User: The target is a RelE/ParE family toxin of a type II toxin-antitoxin system from Bacteroidota: MKVSFERIFEKDAKKLPTEIQQKLKNLISTVQWADSLSKINASKMEAAKNAYRIRIGHYRVGFYLIKDEIIFSRVLNRKEMYRYFPKK
The starting binder is a nanobody: QVQLQESGGGLVQAGGSLRLSCAASGNLDDFISVGWYRQAPGKEREFVASILWNGNTKYADSVKGRFTISRDNAKNTVYLQMNSLKPEDTAVYYCAVSDGFFLRKVSEADYWGQGTQVTVSS
Where do they meet?

Advisor: In the starting model, the binder's CDR loops cover a strand and helices near the target's N-terminus. The site mixes hydrophobic target residues, including F5, F9 and I28, with polar ones such as E10, K14, K25 and Q32. Numbering is sequential along each chain, with no antibody scheme. All structures and binding effects here are computed, so however plausible, they remain unmeasured predictions.

User: The first trial is F101Y in the binder's CDR3. What happens?

Advisor: It is expected to reduce affinity. F101 lies against target A13, Q21, L24, K25 and I28, and its backbone hydrogen-bonds to Q21. The tyrosine variant has no reliable pose, but a hydroxyl may be costly to bury in these largely nonpolar surroundings.

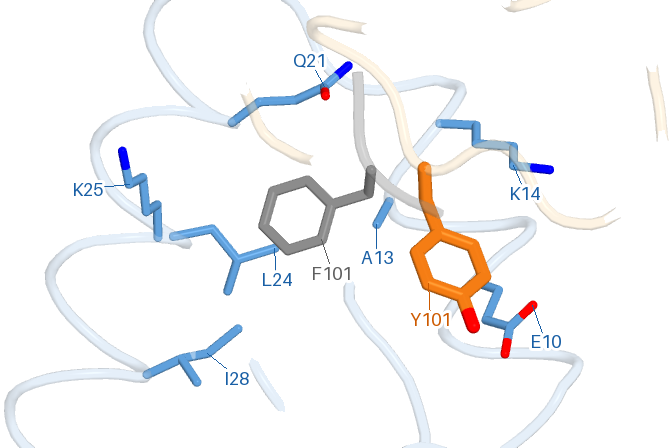
F101Y is overlaid on the earlier pose near target A13, L24 and I28, with the old side chain gray, the new one orange and target residues blue. Dashes in these pictures mark polar contacts in a single prediction; only those that persist from model to model count as bonds in the text.

User: What about N56V/F102N?

Advisor: The pair is predicted to destabilize the complex. In CDR2, N56 hydrogen-bonds to the backbone of target V3 and touches F5, while F102 in CDR3 rests on target F5, F9 and E10. Valine cannot make that side-chain bond, and asparagine offers little hydrophobic surface. Either could matter, and the model finds no convincing placement.

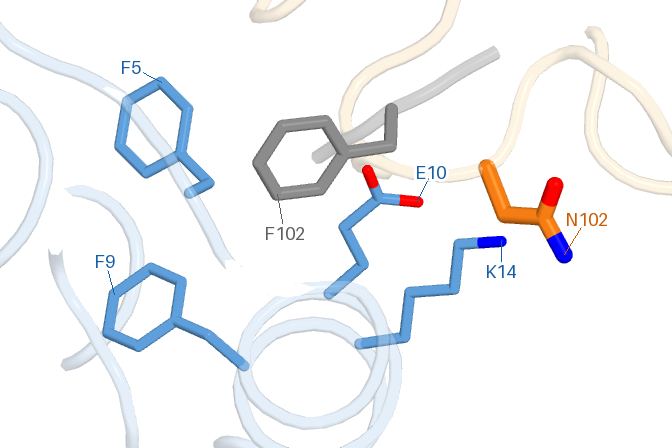
F102N is laid onto the earlier pose beside target F5, F9 and E10.

User: How does I32L/W53Q fare?

Advisor: Affinity is expected to fall. Binder I32 in CDR1 contacts target Q21 and K25, and W53 in CDR2 covers target K25 and I28 while hydrogen-bonding to S29. The variant's pose is uncertain. Glutamine gives up a broad ring and leucine branches differently, but their effects cannot be separated.

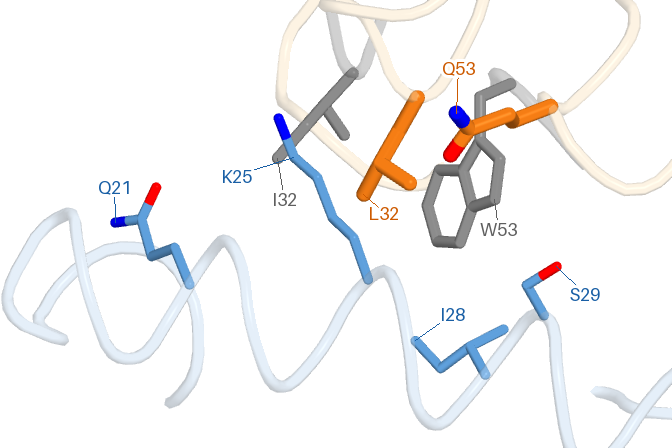
I32L and W53Q are shown with target Q21, K25, I28 and S29.

User: And N56Q/F102I?

Advisor: This is predicted to destabilize the complex, with no dependable pose. Glutamine keeps the amide of N56 but may overshoot the target's V3 backbone. Isoleucine stays hydrophobic but lacks the flat face that F102 presents to target F5 and F9. Both explanations are only inferences.

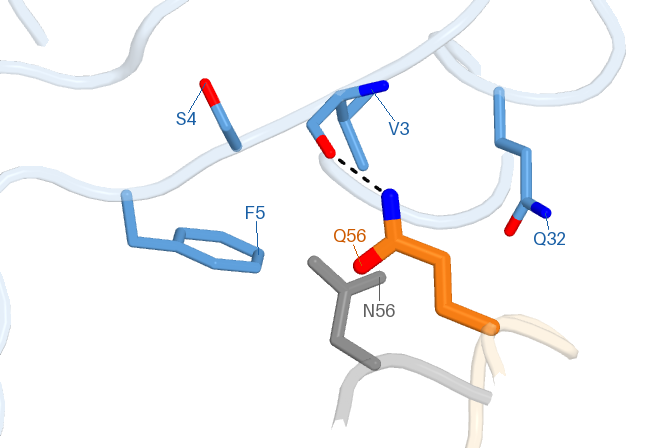
N56Q appears among target V3, S4, F5 and Q32.

User: What does D29Q/N54D do?

Advisor: It is expected to reduce affinity. Binder D29 in CDR1 bonds to target K25 through its backbone, and N54 in CDR2 hydrogen-bonds to target Q32. The swaps remove a negative charge near the lysine and replace an amide with a carboxylate that cannot donate a hydrogen bond. With the new pose unresolved, neither can be singled out.

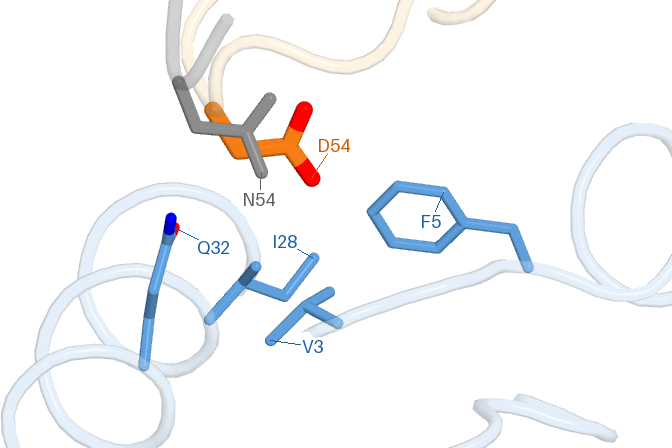
N54D is superimposed on the earlier pose near target V3, F5, I28 and Q32.

User: And N54Y by itself?

Advisor: A less stable complex is predicted, and no clear pose emerges. This swap isolates position 54, suggesting that a compact amide suits target Q32 better than a long aromatic side chain does.

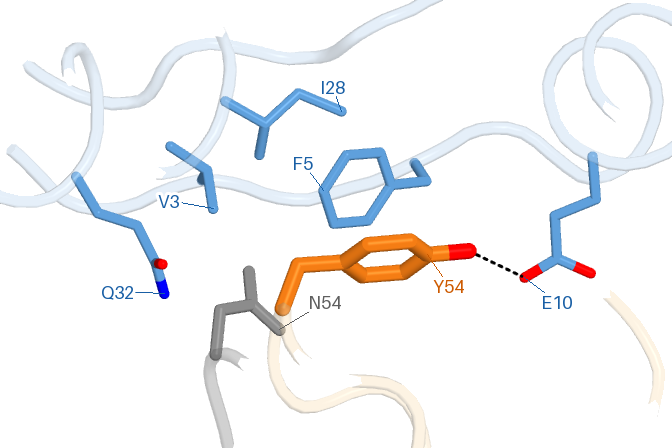
N54Y is shown with target V3, F5, I28 and Q32.

User: What comes of L52I/F102W?

Advisor: Together they are expected to reduce affinity. Binder L52 in CDR2 and F102 both lean on target F5, so this trial reshapes the packing around that ring from both loops. The model cannot place the variant with confidence or show which swap is responsible.

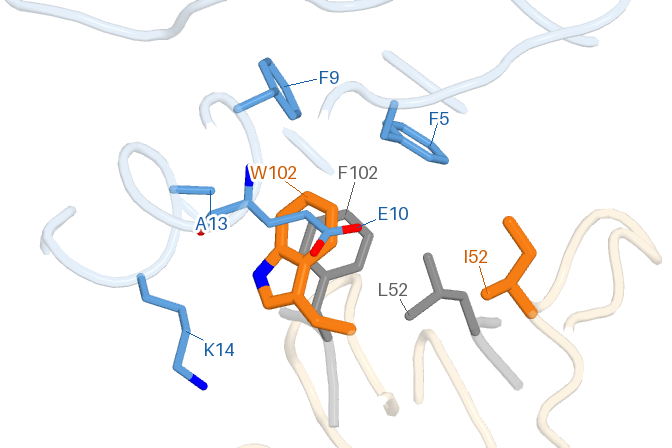
L52I and F102W are drawn near target F5, F9 and E10.

User: What if F102W is made alone?

Advisor: It too is predicted to destabilize the complex, again without a settled pose. Tryptophan is therefore unfavorable even with L52 intact. Its larger ring system may fit poorly against target F5, F9 and E10.

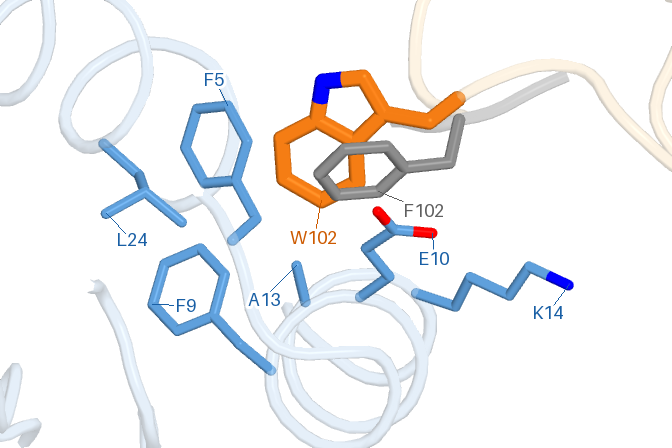
F102W is shown alone among target F5, F9, E10 and A13.

User: And F102V?

Advisor: Affinity is expected to drop, and the binder's placement is unreliable. Valine probably covers too little of the same target patch. Since larger and smaller hydrophobic residues both fare worse, the position seems to need the shape of phenylalanine as well as its nonpolar character.

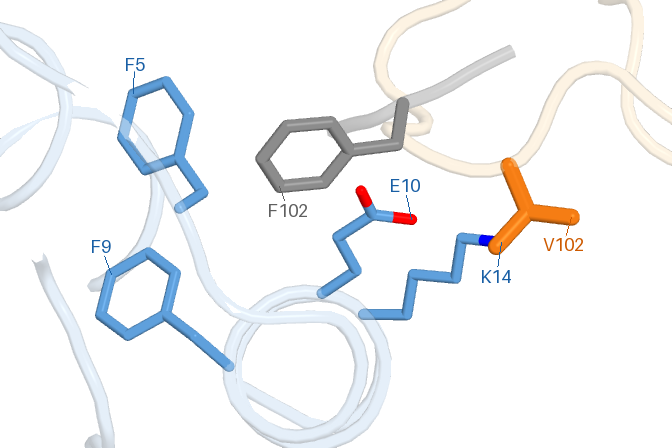
F102V is overlaid on the earlier pose by target F5, F9 and E10.

User: What happens with D99Q in CDR3?

Advisor: It is expected to enhance affinity, and it replaces the starting design as the running best. D99 only grazes target Q21, whereas Q99 makes a backbone hydrogen bond to target K25. Because that bond does not use the new side chain, the benefit may be indirect, perhaps from the loop settling differently without the charge.

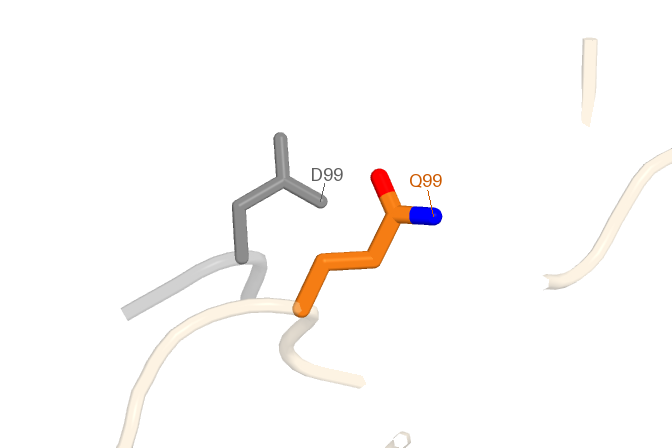
D99Q is shown with no target residue near enough to draw.

User: With Q99 carried forward, how does F31L/N54L do?

Advisor: It is predicted to destabilize the complex. In the running best, F31 in CDR1 lies against target K25 and bonds to it through its backbone. N54 touches target F5 and bonds to Q32 through both backbone and side chain. The leucines remove a ring and an amide, either of which may matter, and the resulting pose is uncertain.

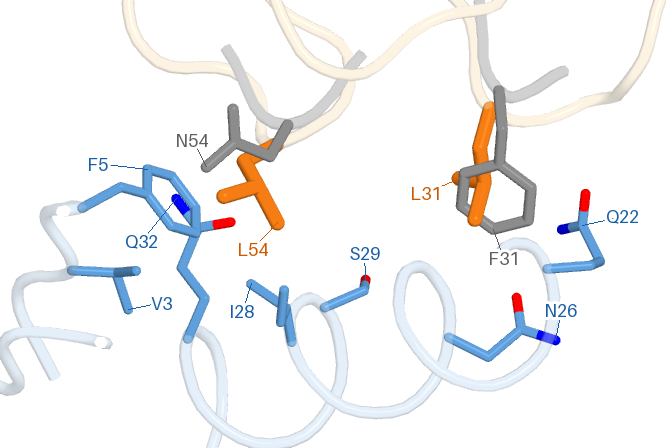
F31L and N54L appear with target F5, I28, S29 and Q32.

User: And F31W/K58D?

Advisor: This pair is expected to enhance affinity greatly and becomes the running best. W31 keeps the backbone bond to target K25 but no longer packs against it. K58 in CDR2, paired with target E10 at the start, already lacks a steady contact in the Q99 design, and D58 has none either.

The larger change is a shift in pose. Binder W53 gains contact with target F5 and a hydrogen bond to the K25 backbone, while binder F101 leaves target L24, K25 and I28 and reaches F5. Gathering rings around F5 may explain the gain, but neither swap can be credited alone.

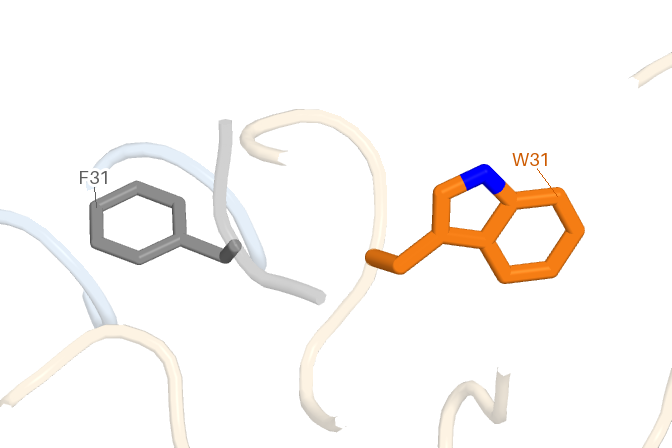
F31W is shown with the old binder laid onto the new pose and no target residue close enough to draw.

User: Building on W31, D58 and Q99, what does W53V do?

Advisor: It is predicted to destabilize the complex severely. W53 now spans target F5, K25 and I28 and hydrogen-bonds to S29 and the K25 backbone. Valine has neither that reach nor a side-chain donor, and the variant has no trustworthy pose. This fits the earlier glutamine result and suggests that the large ring is an anchor.

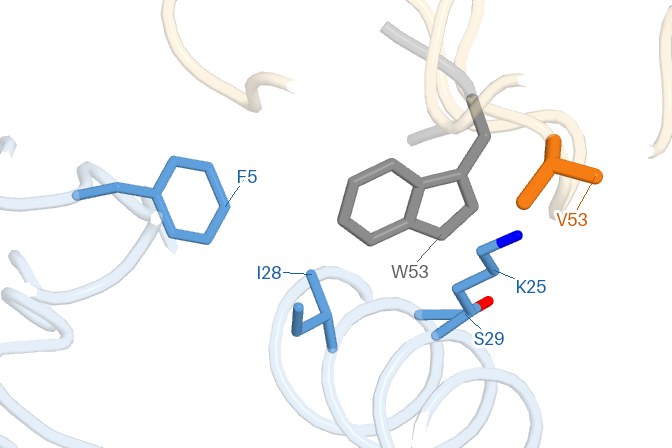
W53V is shown against target F5, K25, I28 and S29.

User: What about G100T/F102Y in CDR3?

Advisor: A large reduction in affinity is expected. G100 hardly meets target E10 and K14, whereas T100 packs against K14. Y102 retains the contacts of F102 with target R7 and E10, including the backbone bond to E10, but loses F5 and E6. Binder W53 also loses target F5 and its bond to the K25 backbone. Binder F101 gains target I28, and binder E108 trades its salt bridge with target R7 for one with K14. These new contacts apparently cannot offset the thinner packing on F5, though either swap could be the cause.

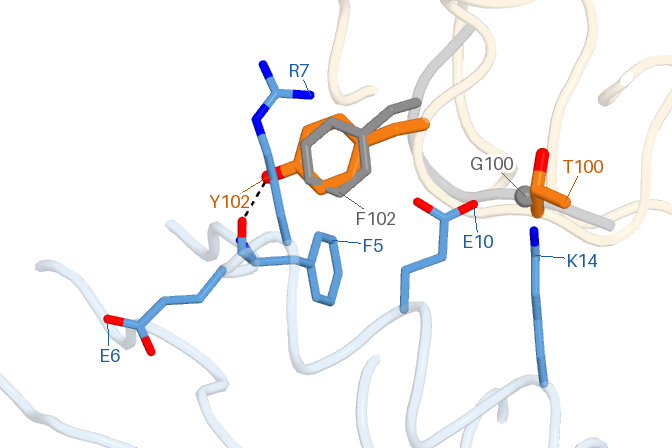
G100T and F102Y are drawn with target F5, E6, R7, E10 and K14.

User: How does L52I/G100V turn out?

Advisor: It is predicted to destabilize the complex substantially. Unlike L52, I52 only brushes target F5, and V100 makes just glancing contact with target K14 and Q21. The pose shifts, bringing binder I32 and F101 onto target Q21. Meanwhile W53 loses target F5 and the bond to the K25 backbone, and N54 loses its backbone bond to target Q32. Glycine may allow a loop shape that branched residues resist, but position 100 is never changed alone.

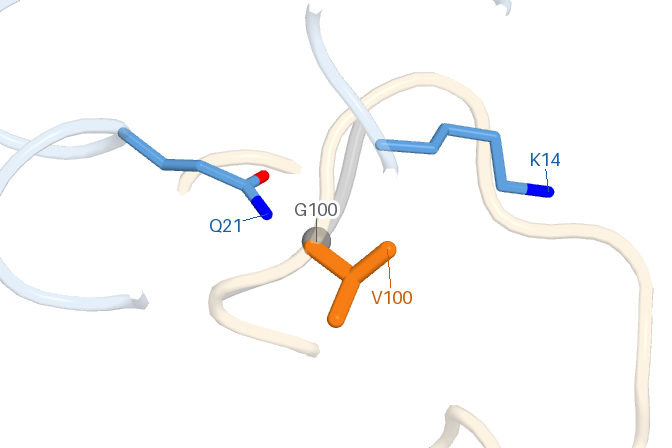
G100V is shown near target K14 and Q21, with the old binder laid onto the new pose.

User: And Q99P?

Advisor: Affinity is expected to fall sharply. In the running best, Q99 scarcely touches target K14, while P99 forms a backbone hydrogen bond to it. Binder W31 gains contacts with target K14 and Q21, but binder D29, W31 and I32 all lose their hold on target K25. Proline's rigid backbone may reshape CDR3 and displace the neighboring CDR1.

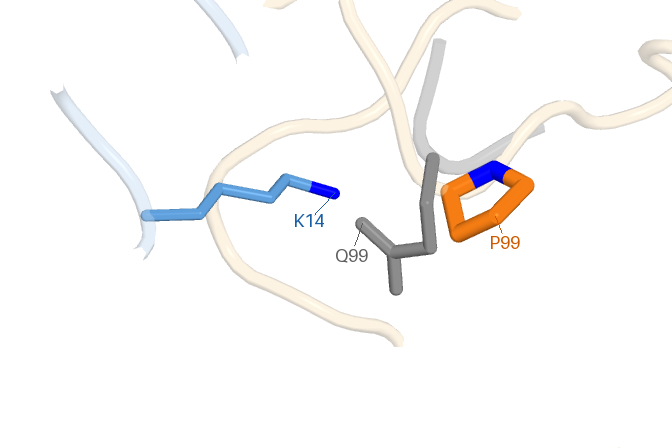
Q99P appears beside target K14, with the old binder laid onto the new pose.

User: Which design is best overall?

Advisor: It is F31W/K58D/D99Q, predicted to bind much more strongly than the start, with moderate confidence in its interface: QVQLQESGGGLVQAGGSLRLSCAASGNLDDWISVGWYRQAPGKEREFVASILWNGNTDYADSVKGRFTISRDNAKNTVYLQMNSLKPEDTAVYYCAVSQGFFLRKVSEADYWGQGTQVTVSS

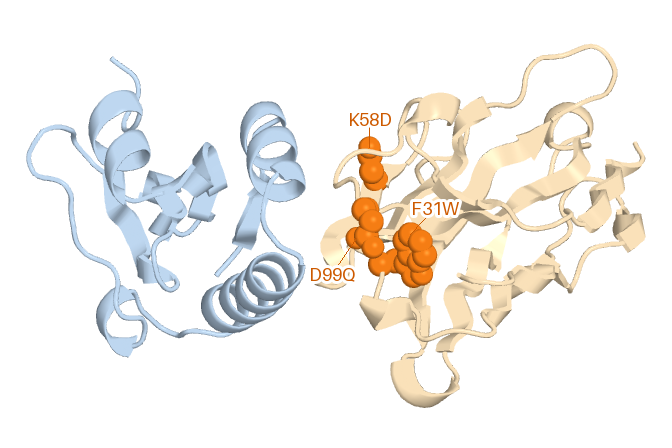
The final complex shows the target in pale blue and the binder in pale orange, with changed side chains as orange spheres.

User: What does this target want from a binder?

Advisor: The predictions favor hydrophobic cover over target F5, supplied by binder L52, W53, F101 and F102. Position 53 favors tryptophan, which also reaches target K25, I28 and S29. Positions 101 and 102 favor phenylalanine, with their backbones bonding to target E10.

Around this core, the preferred model has small amides at binder 54 and 56 for target Q32 and the V3 backbone, and binder E108 pairs with target R7. Binder D29, W31 and I32 hold target K25. Glutamine is favored over aspartate or proline at 99, while W31 and D58 are supported only as a pair.

The predictions argue against shrinking W53, resizing F102, or putting tyrosine at 54 or 101. Less certainly, they discourage branched residues at 100. New contacts with target K14 or Q21 appear to be a poor trade for losing the hold on F5 or K25.